User: The target is the nicotinamide-nucleotide amidohydrolase PncC from Planctopirus.

Target sequence: MPTPLEQAAARLAGKLADSKQRLILAESCTAGLVSATLAQTPGISTWLCGSAVVYQEQTKTTWLGVSPSTLAQYTAISREVAQEMATGVLQLTPQADIAAAITGHLGPHAPIPQDGEVHAAIVFRDTTHLLKSTYWHLPSQVPAENSETLRVWRQHEVARLFLEFVTEQILGPSQNLQ

Starting binder: EPRLTIEFDPADEAERRRLTRLILRSRDGERRDRLVAEWRRLMARVAAENQREYERRVRARRGA

Modelled complex:
Amino acid sequence: MPTPLEQAAARLAGKLADSKQRLILAESCTAGLVSATLAQTPGISTWLCGSAVVYQEQTKTTWLGVSPSTLAQYTAISREVAQEMATGVLQLTPQADIAAAITGHLGPHAPIPQDGEVHAAIVFRDTTHLLKSTYWHLPSQVPAENSETLRVWRQHEVARLFLEFVTEQILGPSQNLQ
Amino acid sequence: EPRLTIEFDPADEAERRRLTRLILRSRDGERRDRLVAEWRRLMARVAAENQREYERRVRARRGA
Repeated sequence: MPTPLEQAAARLAGKLADSKQRLILAESCTAGLVSATLAQTPGISTWLCGSAVVYQEQTKTTWLGVSPSTLAQYTAISREVAQEMATGVLQLTPQADIAAAITGHLGPHAPIPQDGEVHAAIVFRDTTHLLKSTYWHLPSQVPAENSETLRVWRQHEVARLFLEFVTEQILGPSQNLQ
Repeated sequence: EPRLTIEFDPADEAERRRLTRLILRSRDGERRDRLVAEWRRLMARVAAENQREYERRVRARRGA
């Protein structure tokens, strides 16, 4: 039985193939889990360009050009940094049609209010001025049925939410109505 | 069935961002504690509203 995360990845892989769009990722807190899960779909190499795992703030700057002033003003856990990660990785990946980025803090020992705060952004090459973003505040407790640590559970959960967010943005306005 | 994703209307989103910025730039003390209390009240209110709206939508669909 595929997990909810695996199901979300398969759905996105299908939507990329159906729309013939190539995706590049910038991952921070998910640390490559999004791209690794997408890679489980046969034929994904046509549509998944790759993933830049930019875990530290300095790596966000040196690899993707995230502005040091943006990091200083908003922290790495912000809409602004997620947007700069997405635009930066798109600019570096000429073959990509879509870039999506995720940055956040899985905790559990992050400063309030950053504990469990995660931001995502997506940009399309054809309409790069129309950045879309979202964020999640992840629960501070694992559901009672789960045996995972909070940090591991949060990482899988937000990877699923991120895949769903990206899929939603690929669907046209009429499909997004419901 | 708790909702995991918290959605904000624009005014609440702006307030959340403002409180976050103020808390992160504050030194430890009474002012920071009051800001954290405000932030917790905002998050609790929005989460409760999201849960009630989610439950209302689920009830409406069961009639179909």

Model: All structures and outcomes here are computed rather than measured, with each swap's effect inferred from a prediction of the interface.

User: The first step makes two swaps in the binder, E13S and M43F. E13, in its first helix, grazes the target's Y135, and M43, in its second, rests against the target's H137. What happens?

Model: The variant is a poorer predicted binder, and the model cannot place it reliably. A rigid ring may fit beside H137 less well than flexible methionine, but either swap could be responsible.

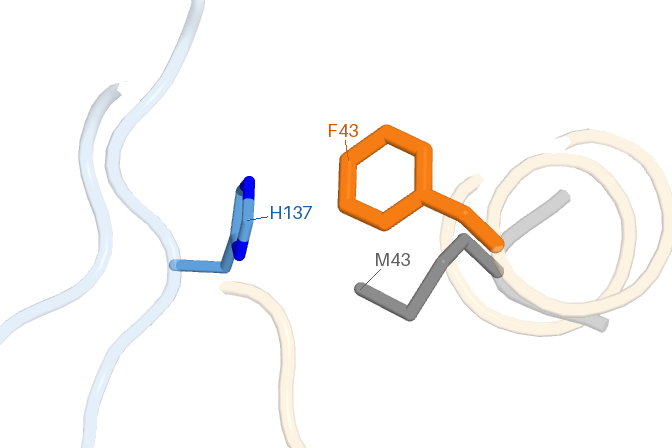
M43F beside the target's H137, with the old side chain in gray, the new one in orange and target residues in blue. Throughout, dashed lines are the polar contacts of just the one model drawn; the text goes by what most predictions agree on, which may be fewer bonds.

User: What about L24R? The binder's L24, in the first helix, lies against P113 and Q114 of a target loop.

Model: This is expected to be a much weaker binder, with no dependable bound position. Leucine offers a compact, nonpolar surface to that loop, and a long, charged arginine probably cannot match it.

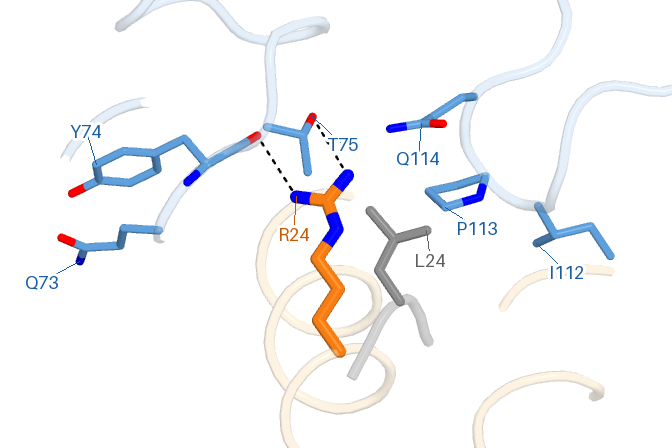
L24R with the target's Y74, T75, I112, P113 and Q114.

User: Next come E13L, R40N and M43L. E13 and M43 meet Y135 and H137 as before, and the binder's R40, in the second helix, just reaches the target's I112.

Model: The trio comes out far behind in the prediction. Its placement is too uncertain to show which swap matters, and the starting design remains the baseline.

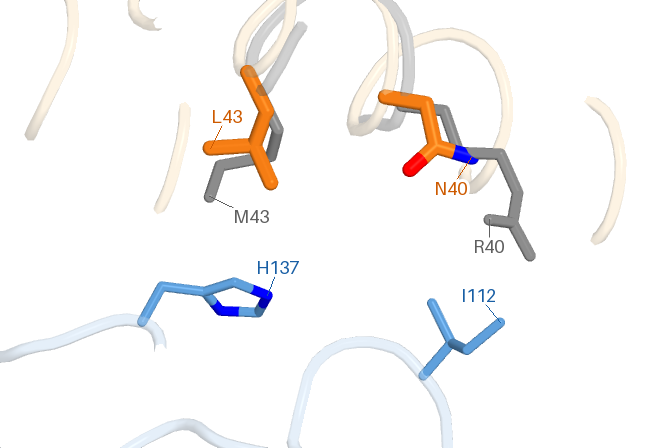
M43L and R40N, laid onto the earlier design's pose, with the target's I112 and H137.

User: And L24M, replacing the leucine against P113 and Q114 with another nonpolar residue?

Model: It is predicted to be harmful, though less so than arginine, and the binder again has no trustworthy placement. Being nonpolar is apparently not enough here, so leucine's branched shape may count too.

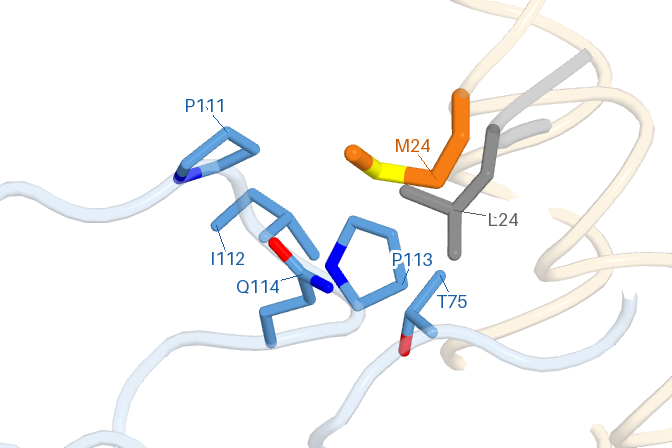
L24M with the target's T75, P111, I112, P113 and Q114.

User: How does L4M fare? L4 sits in the binder's opening loop, touching the target's P139 and E157.

Model: It gives a better predicted binder and becomes the baseline. M4 keeps P139, reaches L161 on a target helix, and forms a backbone-to-backbone hydrogen bond with H137, although the binder's W39 loses touch with H137. The unbranched side chain may settle into this nonpolar patch in a way that lets the loop pair with the target's strand.

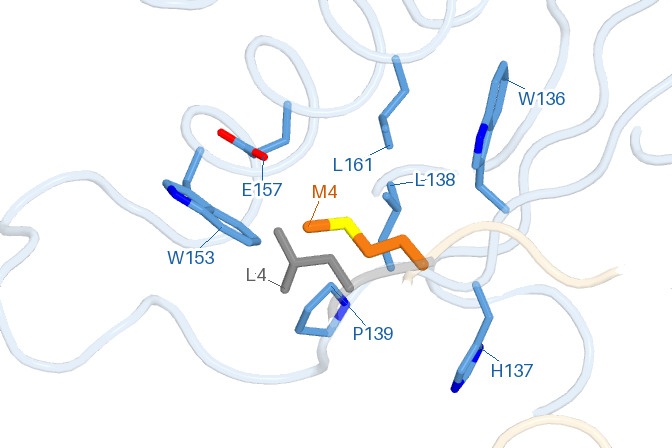
L4M with the target's H137, P139, W153, E157 and L161.

User: The next step pairs V36N with R40E in the second helix. V36 leans on the target's I112, which R40 only brushes.

Model: Together they come out far ahead in the prediction, and both are carried forward. N36 and E40 each lie against I112, and W39 regains H137, while L24 slips off P113. The helix may seat better around I112, but these contacts do not explain so large a gain, and neither swap can take the credit alone.

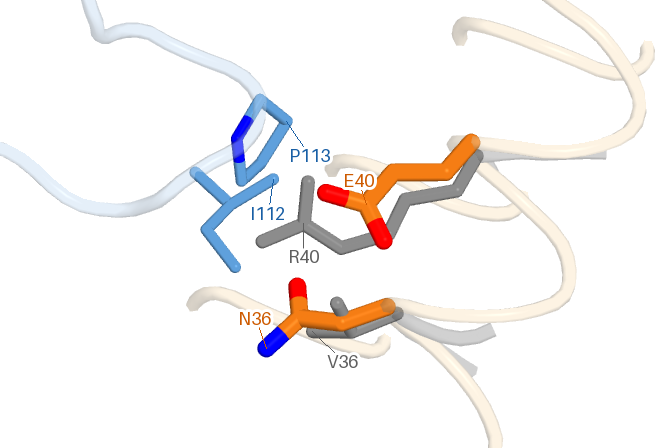
V36N and R40E with the target's I112 and P113.

User: What of R16L with R61A? In the baseline, the binder's R16, in the first helix, rests on the target's Y135. R61, near the end of the second helix, has no lasting contact.

Model: The result is expected to be a far weaker binder. Neither new residue holds on to the target. M4 loses its backbone bond to H137, T5 leaves W136, and W39 leaves E117. Position 16 is the likelier cause, since it borders the interface, where leucine may be a poor match.

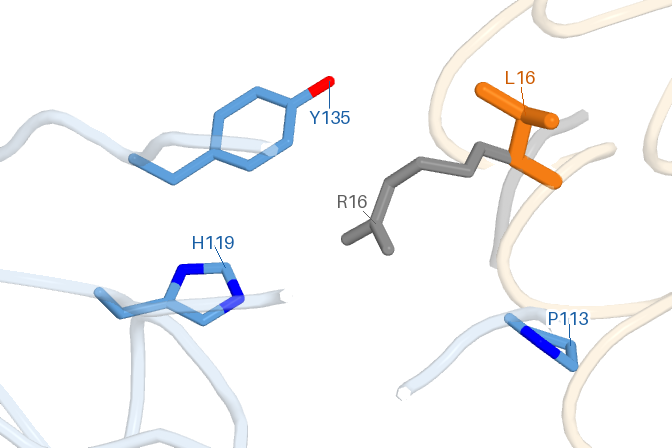
R16L with the target's P113, H119 and Y135.

User: Then F8L and E13F? F8, in the binder's opening loop, lies against Y135, and E13 now forms a salt bridge with the target's R79.

Model: That pair is predicted to be very harmful. L8 still touches Y135 and adds a hydrogen bond involving the backbone, while F13 lies against R79 and Y135. But the salt bridge is gone, M4 leaves L161, and the backbone bonds from M4 to H137 and from the binder's I6 to Y135 both disappear. The new contacts seem a poor trade for the charge pair and the strand pairing.

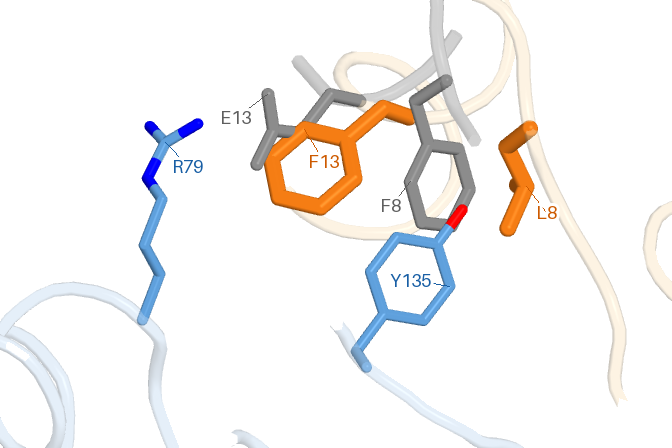
E13F and F8L with the target's R79 and Y135.

User: Now take R16Q, A47Q and R61A. R16 rests on Y135, while A47 and R61, both in the second helix, make no consistent contact with the target.

Model: This is expected to be a stronger binder, and all three swaps join the baseline. Q16 only skims Y135 and the other two stay clear of the target, so the contacts leave the gain unexplained. Since R61A appears here as well, the earlier loss more plausibly came from L16. That position may prefer a polar residue, though A47Q could also contribute.

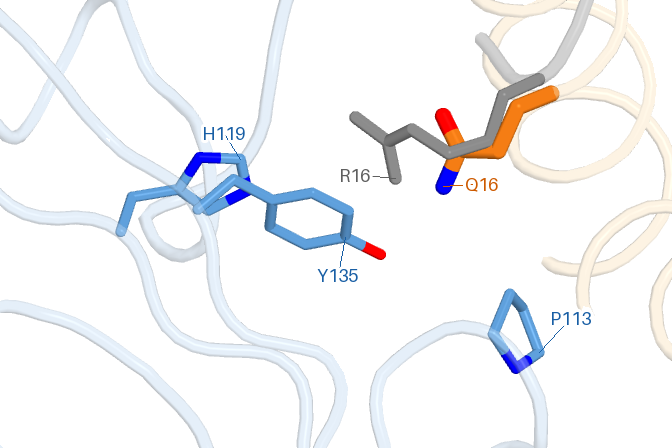
R16Q with the target's P113, H119 and Y135.

User: How about M4Q with N36V? M4 bonds to H137 through its backbone and nestles against the target's P139, W153 and L161. N36 touches I112.

Model: They make a much poorer predicted binder. Q4 keeps the backbone bond, P139 and L161, and gains a hydrogen bond to E157, but loses W153. V36 still touches I112, and L24 regains P113. A polar amide may suit the nonpolar patch less well than methionine, or restoring valine may undo part of the earlier gain.

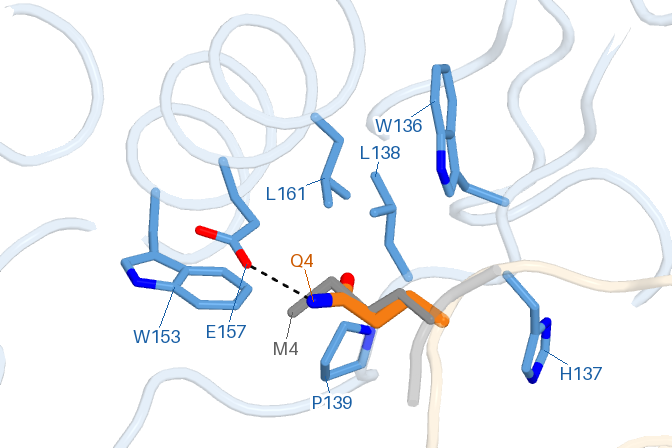
M4Q with the target's H137, P139, W153, E157 and L161.

User: What does I23V do? The binder's I23, in the first helix, sits against the target's P113.

Model: It is predicted to be harmless but brings no clear gain, so the baseline keeps isoleucine. V23 still meets P113, which suggests that the shorter branched side chain is enough to cover the proline.

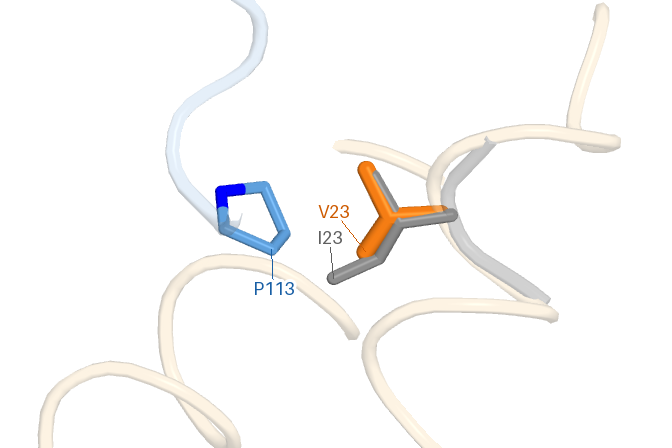
I23V with the target's P113.

User: And E40F, where the binder's glutamate lies along the target's I112?

Model: The variant falls far behind in the prediction and has no reliable bound arrangement. A nonpolar neighbor evidently does not guarantee a place for a ring. Phenylalanine may be too bulky, or the lost negative charge may matter.

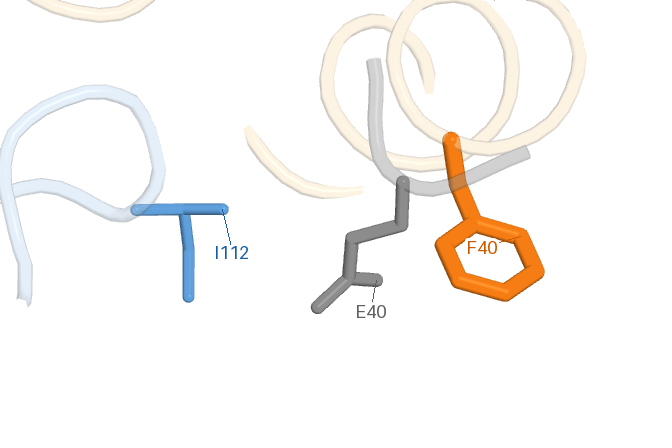
E40F, laid onto the earlier design's pose, with the target's I112.

User: What about W39I? From the second helix, W39 spans the target's I112, P113, E117 and H137.

Model: This swap is predicted to be severely harmful, leaving the binder's position uncertain. Tryptophan's broad ring system bridges the target's loop and neighboring strands, and isoleucine is probably too small to do that.

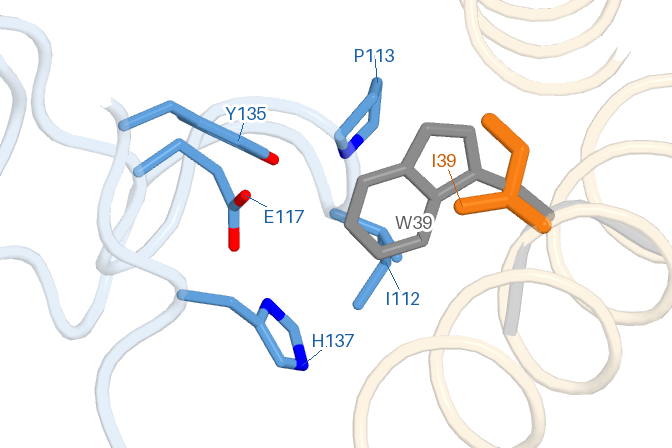
W39I, laid onto the earlier design's pose, with the target's I112, P113, E117, Y135 and H137.

User: Another step combines T5M, F8L and L24K. The binder's T5 hydrogen-bonds to W136, F8 lies on Y135, and L24 now touches the target's P111 and Q114.

Model: A far weaker binder is expected, and no convincing complex emerges. Lysine may share arginine's difficulty at position 24, but the two loop swaps could also disturb the contacts along the target's strand.

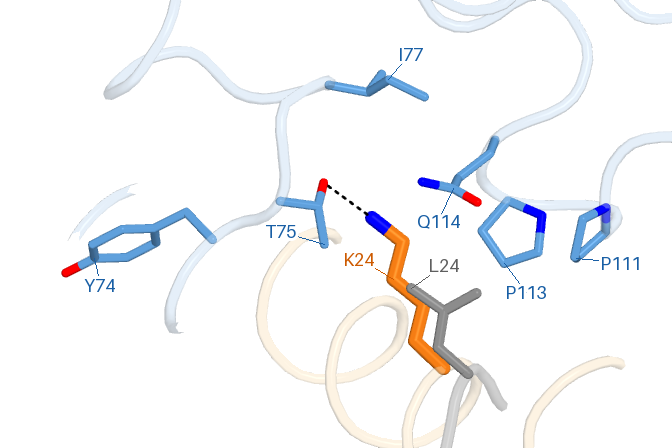
L24K with the target's Y74, T75, P111, P113 and Q114.

User: How do L24Y, N36W and W39L fare? L24 meets P111 and Q114, N36 meets I112, and W39 covers I112, P113, E117 and H137.

Model: The set comes out far behind in the prediction, with no credible placement. Shrinking W39 could be enough, judging by W39I, though the larger rings at 24 and 36 may also crowd the target's loop.

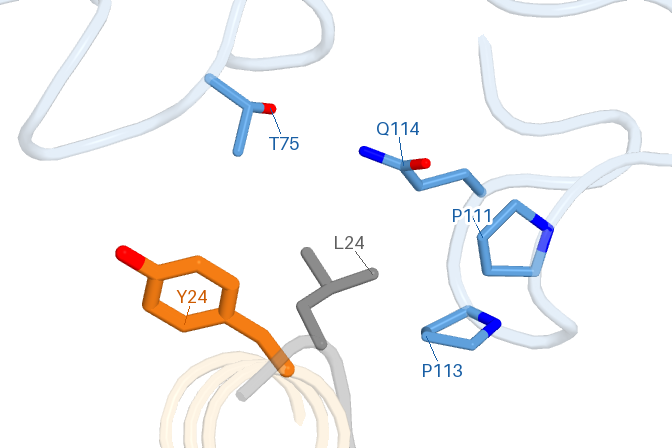
L24Y, laid onto the earlier design's pose, with the target's T75, P111, P113 and Q114.

User: And E13W, L24I and E40D? E13 pairs with R79, L24 touches P111 and Q114, and E40 lies along I112.

Model: This is a much poorer predicted binder, whose position the model cannot settle. Tryptophan cannot form the salt bridge, isoleucine branches closer to the backbone than leucine, and aspartate has less reach than glutamate. Any of these could contribute.

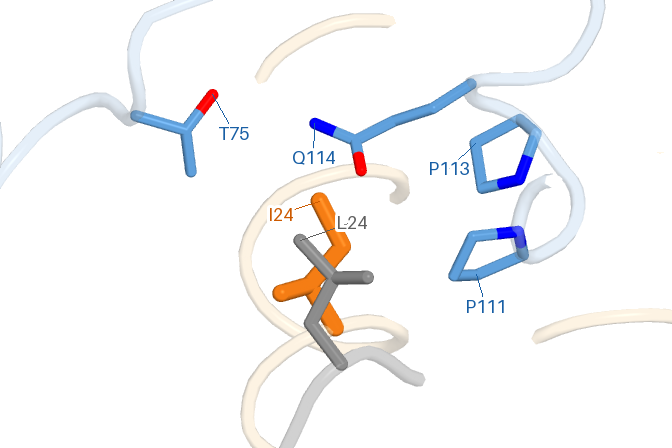
L24I with the target's T75, P111, P113 and Q114.

User: Which design is best overall?

Model: The one carrying L4M, R16Q, V36N, R40E, A47Q and R61A. It is expected to be a much stronger binder than the starting design, and its interface is predicted with confidence.

Final sequence: EPRMTIEFDPADEAEQRRLTRLILRSRDGERRDRLNAEWERLMARVQAENQREYERRVRAARGA

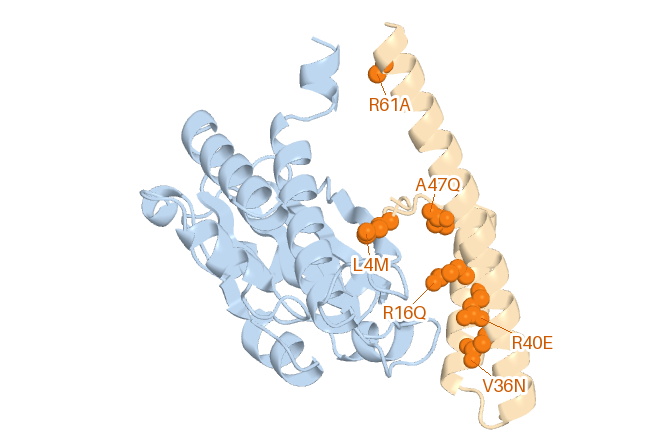
The final complex, with the target in pale blue, the binder in pale orange and the side chains that differ from the start as orange spheres.

User: So what does this target want from a binder?

Model: The predictions favor an opening loop that pairs with the target's strand, through backbone bonds from M4 to H137 and from I6 to Y135. Methionine at 4 reaches P139, W153 and L161, while T5 bonds to W136, and F8 and M43 lie against Y135.

Around the target's loop from P111 to Q114, they favor a broad tryptophan at 39, leucine at 24, isoleucine or valine at 23, and N36 together with E40 beside I112. Elsewhere, the binder's E13 and R17 complement the target's R79 and E80, and a polar residue seems preferable at 16, though the evidence for these comes only from contacts or combined swaps.

The clearest things to avoid, according to the predictions, are arginine or methionine at 24, a smaller side chain such as isoleucine at 39, and phenylalanine at 40. Designs that lose the backbone pairing with the target's strand also fare much worse, even when they gain contacts elsewhere.